# Side-chain changes in a minibinder against a single-stranded DNA-binding protein

The target is the single-stranded DNA-binding protein from Cryobacterium.

Target sequence: MTLHTQQSLSGFIASEAQQSVTENGETRFSVRIGQPHFRREDNGSFTVLEPTFHDLVAYRATADRALTRFAKGDSFIAEGYVRNFEIERDGEIIQREEFIAKKIGHDLARTNYDVDRKTRRSATGPERDASAVQQVISAEATPVRTGSSVLGI

Starting binder sequence: GNYEARIFLKDDGSIELIFFDADNPSNRVSYKFKNKEELLKFLKKAYEKNKDEFKDFDLEKIIKYVKDDPGDDVFLAFLYLLLKKEFLKQQ

In silico complex, binder last:
Amino acid sequence: MTLHTQQSLSGFIASEAQQSVTENGETRFSVRIGQPHFRREDNGSFTVLEPTFHDLVAYRATADRALTRFAKGDSFIAEGYVRNFEIERDGEIIQREEFIAKKIGHDLARTNYDVDRKTRRSATGPERDASAVQQVISAEATPVRTGSSVLGI
Amino acid sequence: GNYEARIFLKDDGSIELIFFDADNPSNRVSYKFKNKEELLKFLKKAYEKNKDEFKDFDLEKIIKYVKDDPGDDVFLAFLYLLLKKEFLKQQ
Repeated sequence: MTLHTQQSLSGFIASEAQQSVTENGETRFSVRIGQPHFRREDNGSFTVLEPTFHDLVAYRATADRALTRFAKGDSFIAEGYVRNFEIERDGEIIQREEFIAKKIGHDLARTNYDVDRKTRRSATGPERDASAVQQVISAEATPVRTGSSVLGI
Repeated sequence: GNYEARIFLKDDGSIELIFFDADNPSNRVSYKFKNKEELLKFLKKAYEKNKDEFKDFDLEKIIKYVKDDPGDDVFLAFLYLLLKKEFLKQQ
């Protein structure tokens, strides 16, 4: 049995996130991401090429979490796949590309964060389960201040 | 154009940057800095000179990246775009 792997993508968040809903009622998260391109040369220098920008999309639970947990400039690592598709605009077929993130996280080496390791308790009785669910629901129900917040640049 | 930046980190802590047209490499600009602090002064000045264009970059975060890890993705993207802007002004 061989090691199972998936495609990965890393970069940084380059736009405000956009939220939408699919025809099946699923949450959709969409954002532009940026990728630097560079290589180390044999002499110890390195070459930097023009950064590229792309679309990254997530769905359902991943989208719900991403909408409140990523901001412009955040470094990320995602696992998923590239989706190629066509759209018709004014009678023309236009090729489009996006990365579908099945998993997305902050790049550990480039992000300062704390991990909350609280786990759900068994049915044998931690009172905290009901409290923790209420707190999480209340926090997630609070609108994220996107687009309406007066955060100066 | 097809432009490239080349970064030399030298053992004495000095830094050299070269930005050039890969299709015509004699068309190039070179920058030499004694250390990271001099590089940061250059970046700050260039940022302020082009502030409207680069307002979406967090200068304080970029300064931290240069001090801690000059290979950071956001820093490299910022550096390239800034050098390209300065290069094209001189054409």

All structures and outcomes described here are computed predictions, and none has been measured experimentally.

## 1. A77G

Predicted binding to the target after A77G is sharply reduced. In the binder's third helix, Ala77 rests against target Phe12 and Pro51. Glycine only grazes target Pro36 and Pro51, and the pose shifts. Removing the methyl group probably leaves a hydrophobic gap and may loosen the helix. The starting design remains the running best.

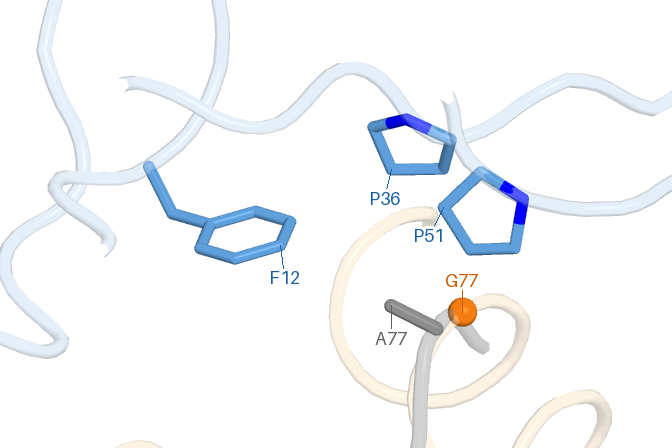
A77G near target Phe12, Pro36 and Pro51, with the old side chain in gray, the new in orange and target residues in blue. In every panel, a dashed line is a polar contact in that particular model; only those that persist from model to model count as bonds in the text.

## 2. A5D

According to the model, A5D likely diminishes binding by a wide margin. Ala5, in the binder's first strand, forms a backbone hydrogen bond with target Val48. Aspartate loses this bond, and in the shifted pose binder Ile7 also loses its backbone pairing with target Phe46. A charge beside the nonpolar valine plausibly disrupts the pairing of the strands.

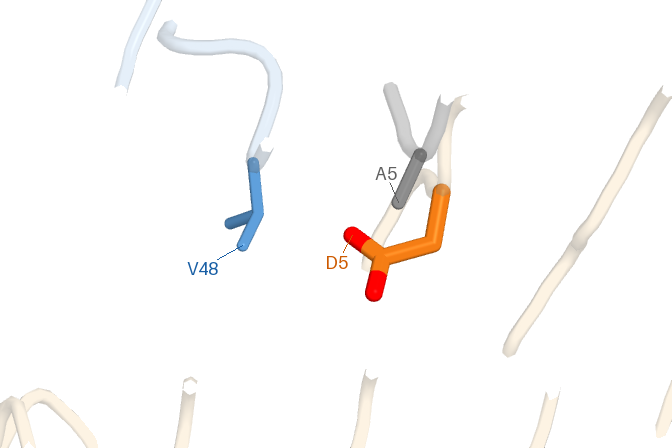
A5D beside target Val48.

## 3. A5K/K55R

A5K/K55R yields a binder predicted to grip the target far less firmly than the running best. The model cannot place it reliably, so its contacts are unknown. Binder Lys55 lies in a loop with no persistent target contact, which makes another charge beside target Val48 the likelier cause, although the changes are not separated.

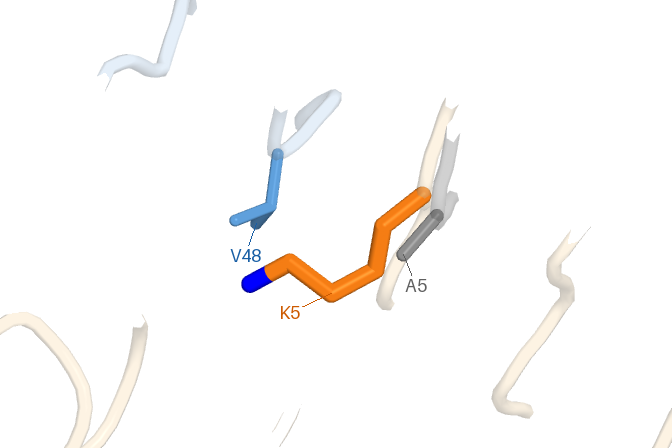
A5K laid onto the earlier pose, beside target Val48.

## 4. D56Y

With D56Y, modelled binding goes up. This binder loop position trades a salt bridge to target Lys72 for contact with target Ala14, Arg32 and Phe53, including a hydrogen bond to Arg32. Tyrosine appears to suit this mixed patch because it offers both a broad ring and a polar tip.

The pose also shifts: binder Phe57 meets target Phe12 and Phe53, binder Lys55 makes a backbone hydrogen bond to target Lys72, and some first-strand contacts disappear. The same rearrangements accompany the unfavorable A5D, so the tyrosine's own contacts are the likelier source of the gain. D56Y is carried forward as the running best.

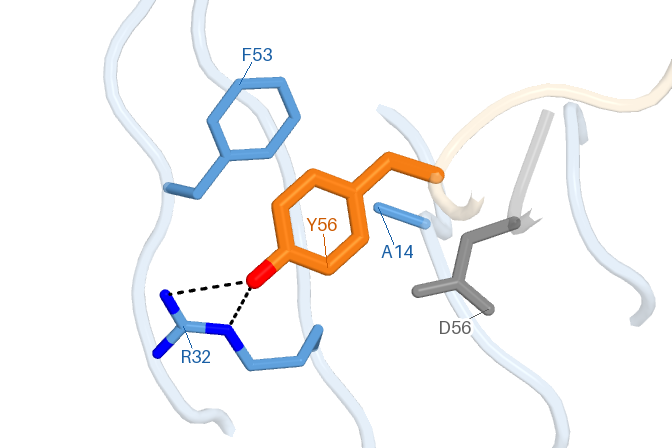
D56Y with target Ala14, Arg32 and Phe53, the old binder laid onto the new pose.

## 5. D69E/A77F

The D69E/A77F candidate looks like a large step backward in the prediction. Binder loop position 69 makes no lasting target contact with either side chain. Binder Phe77 still meets target Phe12 and Pro51 and adds Pro36 and Phe38, but the pose moves. Taken with A77G, this suggests a site sized for alanine, though D69E may contribute.

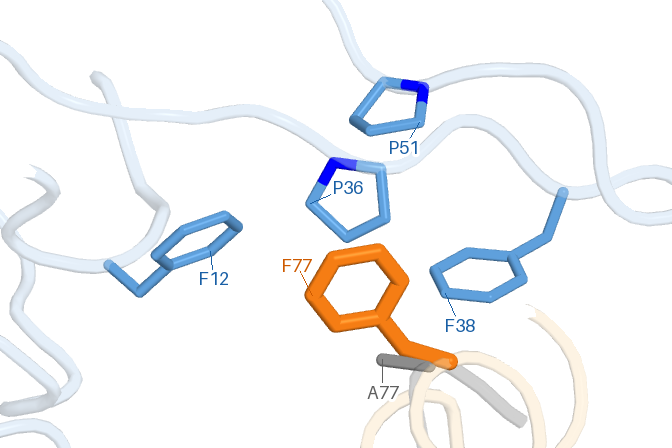
A77F with target Phe12, Pro36, Phe38 and Pro51, the old binder laid onto the new pose.

## 6. A5L/D72Y

Predicted affinity for the A5L/D72Y variant stays about the same. Binder Leu5 keeps the backbone bond to target Val48 and adds nonpolar contact with it. In the loop before the binder's third helix, Tyr72 gives up the aspartate's salt bridge and only brushes target Arg110. The pose shifts, and the changes may be individually neutral or may cancel. Neither is kept.

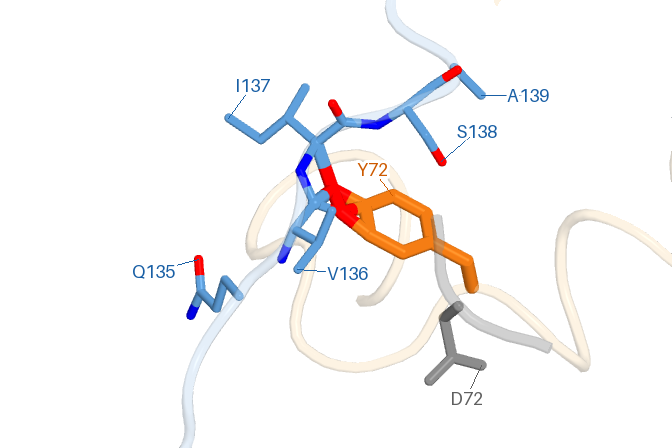
D72Y with target Gln135 through Ala139, the old binder laid onto the new pose.

## 7. D73L

Computed binding after D73L is reduced. Asp73, in the binder's third helix, touches target Pro36 and forms a salt bridge with target Arg110. Leucine contacts both but cannot complement the arginine's charge, which probably accounts for the decline.

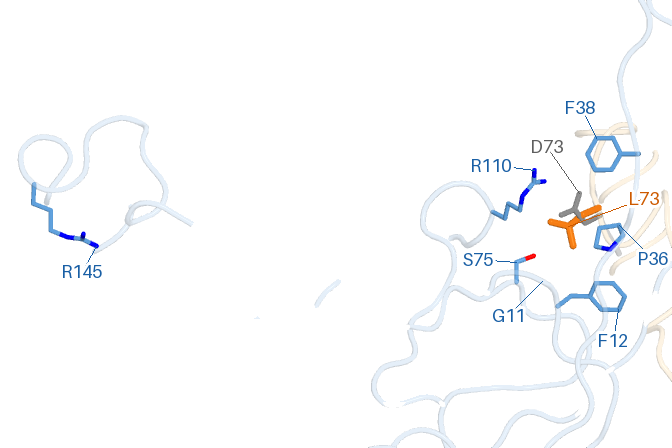
D73L among target residues including Phe12, Pro36, Phe38 and Arg110.

## 8. Y65H

The model indicates that Y65H likely has little effect on binding. Tyr65, in the binder's second helix, hydrogen bonds to the backbone of target Gly73, which the shorter histidine scarcely reaches. That bond seems dispensable, although rearranged first-strand contacts could mask a cost. The running best still carries only D56Y.

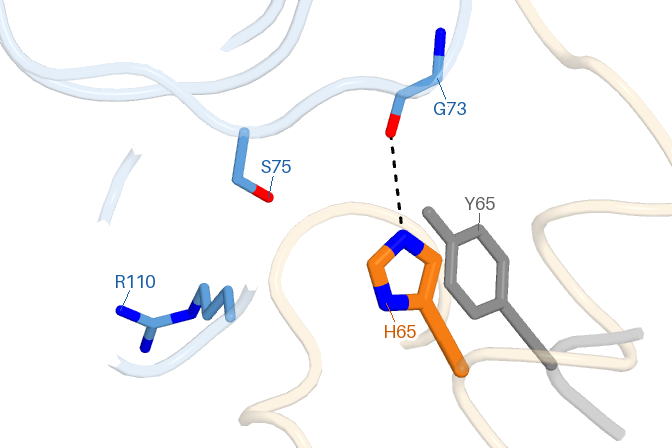
Y65H near target Gly73, Ser75 and Arg110.

## 9. Y56W/L76I

Y56W/L76I yields a binder expected to hold the target less firmly than the running best. Binder Trp56 lies against target Phe12, abandoning target Ala14, Phe53 and the hydrogen bond to Arg32. Its binder neighbor Phe57 loses contact with target Phe12 and Phe53. In the third helix, binder Ile76 retains the leucine's contact with target Phe38 and adds Val48. Disruption of the loop by the bulkier indole is the more plausible cause, but neither change is tested alone.

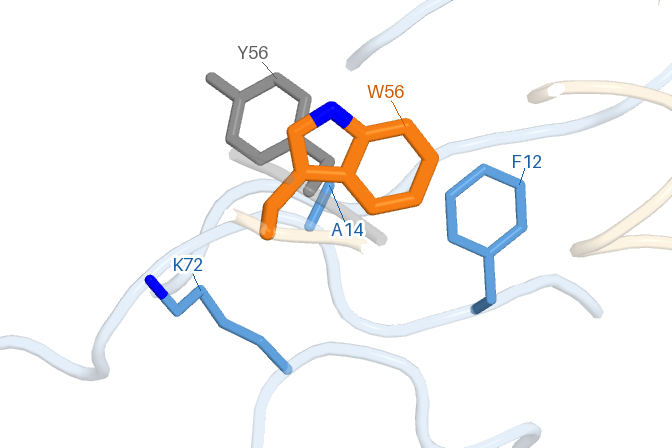
Y56W with target Phe12, Ala14 and Lys72, the old binder laid onto the new pose.

## 10. G71F

With G71F, predicted binding stays roughly put. Gly71, in a binder loop, only skims target Val150, whereas phenylalanine settles against target Phe46. The contacts do not explain why this aromatic pairing brings no gain. The change is not retained.

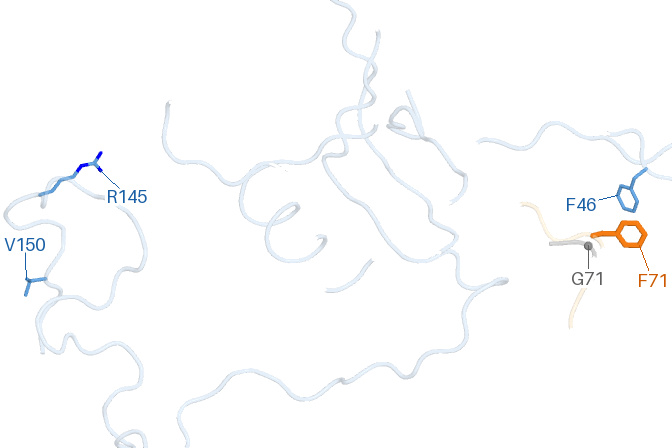
G71F near target Phe46, Arg145 and Val150.

## 11. D72Y/V74P

The D72Y/V74P candidate looks like an improvement in the model. Binder position 72 exchanges its salt bridge with target Arg110 for a hydrogen bond to the backbone of target Gly73. Binder Pro74 keeps the valine's contact with target Phe12 but loses that with Gly73. Elsewhere, binder Ile7 regains its backbone pairing with target Phe46, while binder Glu4 and Arg6 lose salt bridges.

Proline often fits the first turn of a helix and may stiffen the start of the third helix here. D72Y brings no net gain alongside A5L, which hints at a role for the proline without isolating it. Both changes join D56Y in the running best.

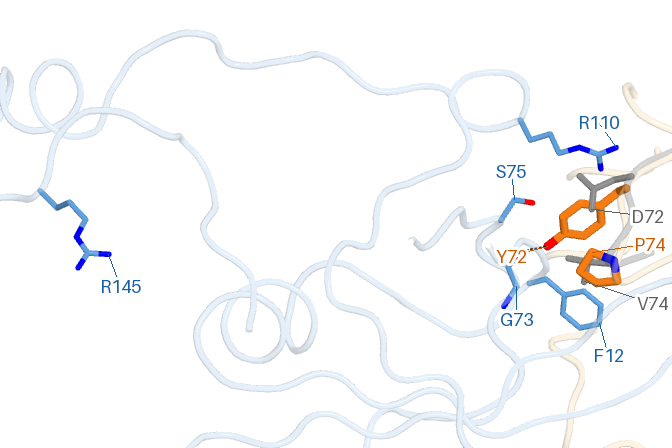
D72Y/V74P near target Phe12, Gly73, Ser75, Arg110 and Arg145.

## 12. A5Y

Predicted affinity for the A5Y variant is essentially unchanged. Binder Tyr5 preserves the backbone bond to target Val48 and also leans on that residue, while binder Ile7 loses its pairing with target Phe46. Since leucine and tyrosine are both tolerated, charge seems a better explanation than size for the earlier losses at position 5. Alanine stays.

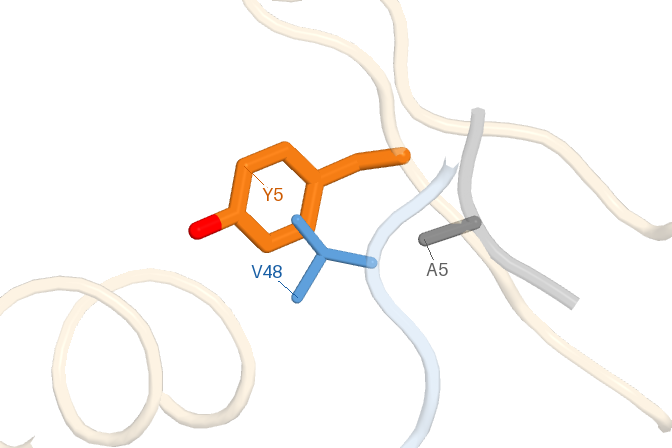
A5Y beside target Val48.

## 13. F57Y

Modelled binding after F57Y is greatly reduced. Either ring at this binder loop position contacts target Phe12 and Phe53. With tyrosine, however, the pose shifts, separating binder Leu76 from target Phe46 and binder Leu81 from target Phe53. The hydroxyl may be hard to accommodate in this aromatic cluster without displacing the third helix.

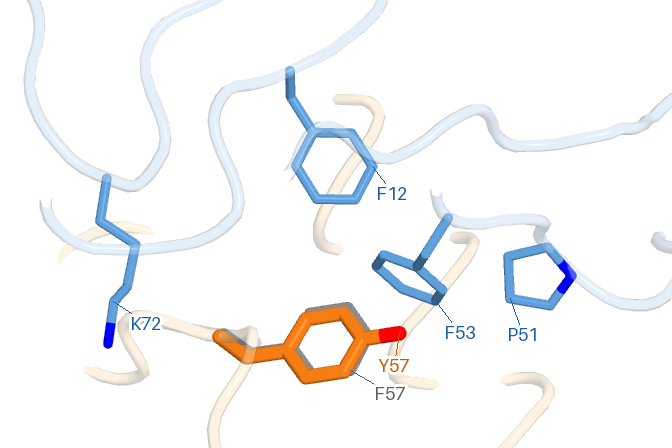
F57Y with target Phe12, Pro51, Phe53 and Lys72, the old binder laid onto the new pose.

## 14. E4M

By the model's account, E4M likely diminishes binding severely. Glu4, in the binder's first strand, lies against target Leu49, and the methionine variant has no dependable bound arrangement. The glutamate pairs with target Arg39 in some other candidates, so its charge may matter. That bridge is absent from the running best, however, and the contacts leave the size of the loss unexplained.

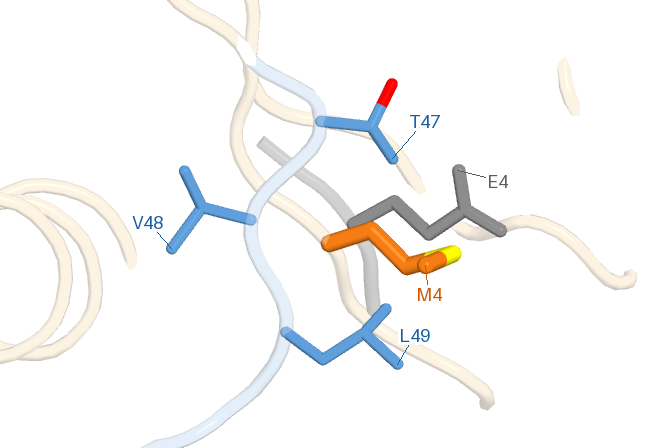
E4M laid onto the earlier pose, near target Thr47, Val48 and Leu49.

## 15. Y80F

Y80F yields a binder predicted to grip about as firmly as the running best. Both rings, projecting from the binder's third helix, lie along target Val48, Leu49, Glu50 and Pro51. The ring therefore appears to matter more than the hydroxyl. Tyrosine is retained.

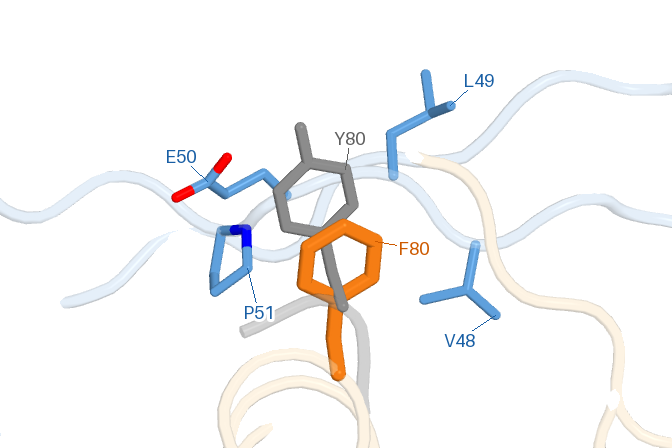
Y80F along target Val48, Leu49, Glu50 and Pro51.

## 16. G71Q

With G71Q, computed binding stays about level. Where the glycine makes only glancing contacts, binder Gln71 reaches target Phe46 and forms a backbone hydrogen bond to target Arg110. Binder Leu76 loses its own contact with Phe46, so the gain may be offset. The change is not carried forward.

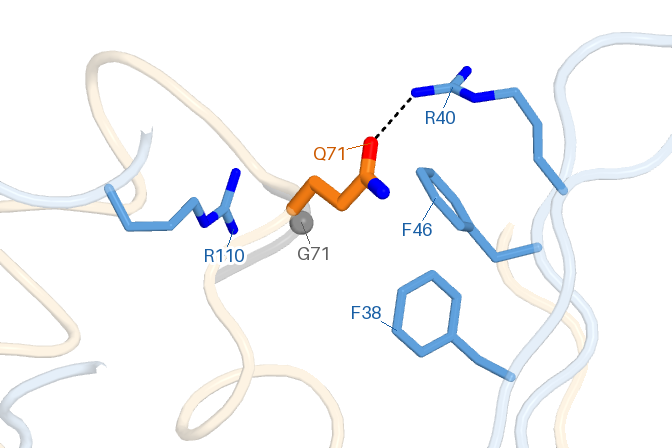
G71Q near target Phe38, Arg40, Phe46 and Arg110.

## Final design and target preferences

The best design overall is D56Y/D72Y/V74P. It is predicted to bind far better than the starting design, and its interface is modelled with confidence.

Final binder sequence: GNYEARIFLKDDGSIELIFFDADNPSNRVSYKFKNKEELLKFLKKAYEKNKDEFKYFDLEKIIKYVKDDPGYDPFLAFLYLLLKKEFLKQQ

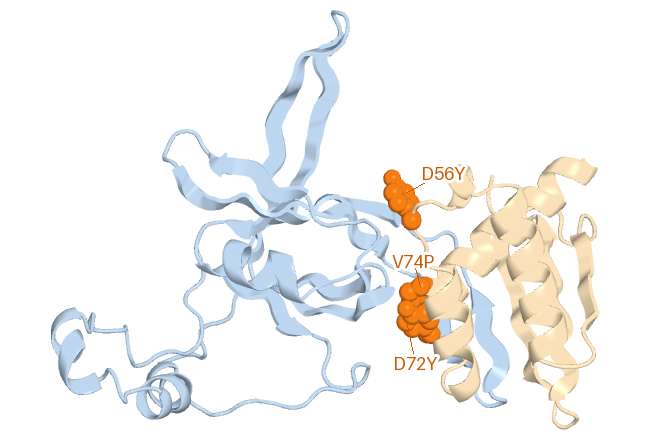
The final complex, with the target in pale blue, the binder in pale orange and the side chains changed by D56Y/D72Y/V74P as orange spheres.

The predictions favor a binder that pairs a strand with the target and covers its nonpolar surface with a loop and a helix. In the strand, binder positions 5 and 7 bond to the backbone of target Val48 and Phe46. Position 5 accepts small or large uncharged side chains, and binder Glu4 is best retained. In the loop, binder Tyr56 suits target Ala14, Arg32 and Phe53, while position 57 favors phenylalanine against target Phe12 and Phe53.

Along the binder's third helix, the predictions favor aspartate at 73 opposite target Arg110 and alanine at 77 against target Phe12 and Pro51. Either tyrosine or phenylalanine serves at 80. Binder Leu76 and Leu81 extend the nonpolar contact, and binder Tyr72 and Pro74 are favored as a pair.

The predictions argue against methionine at binder position 4, aspartate at 5, tyrosine at 57, leucine at 73 and glycine at 77. Lysine at 5, tryptophan at 56 and phenylalanine at 77 are also suspect, though each appears only alongside another change. Extra contact from position 71 brings no predicted benefit.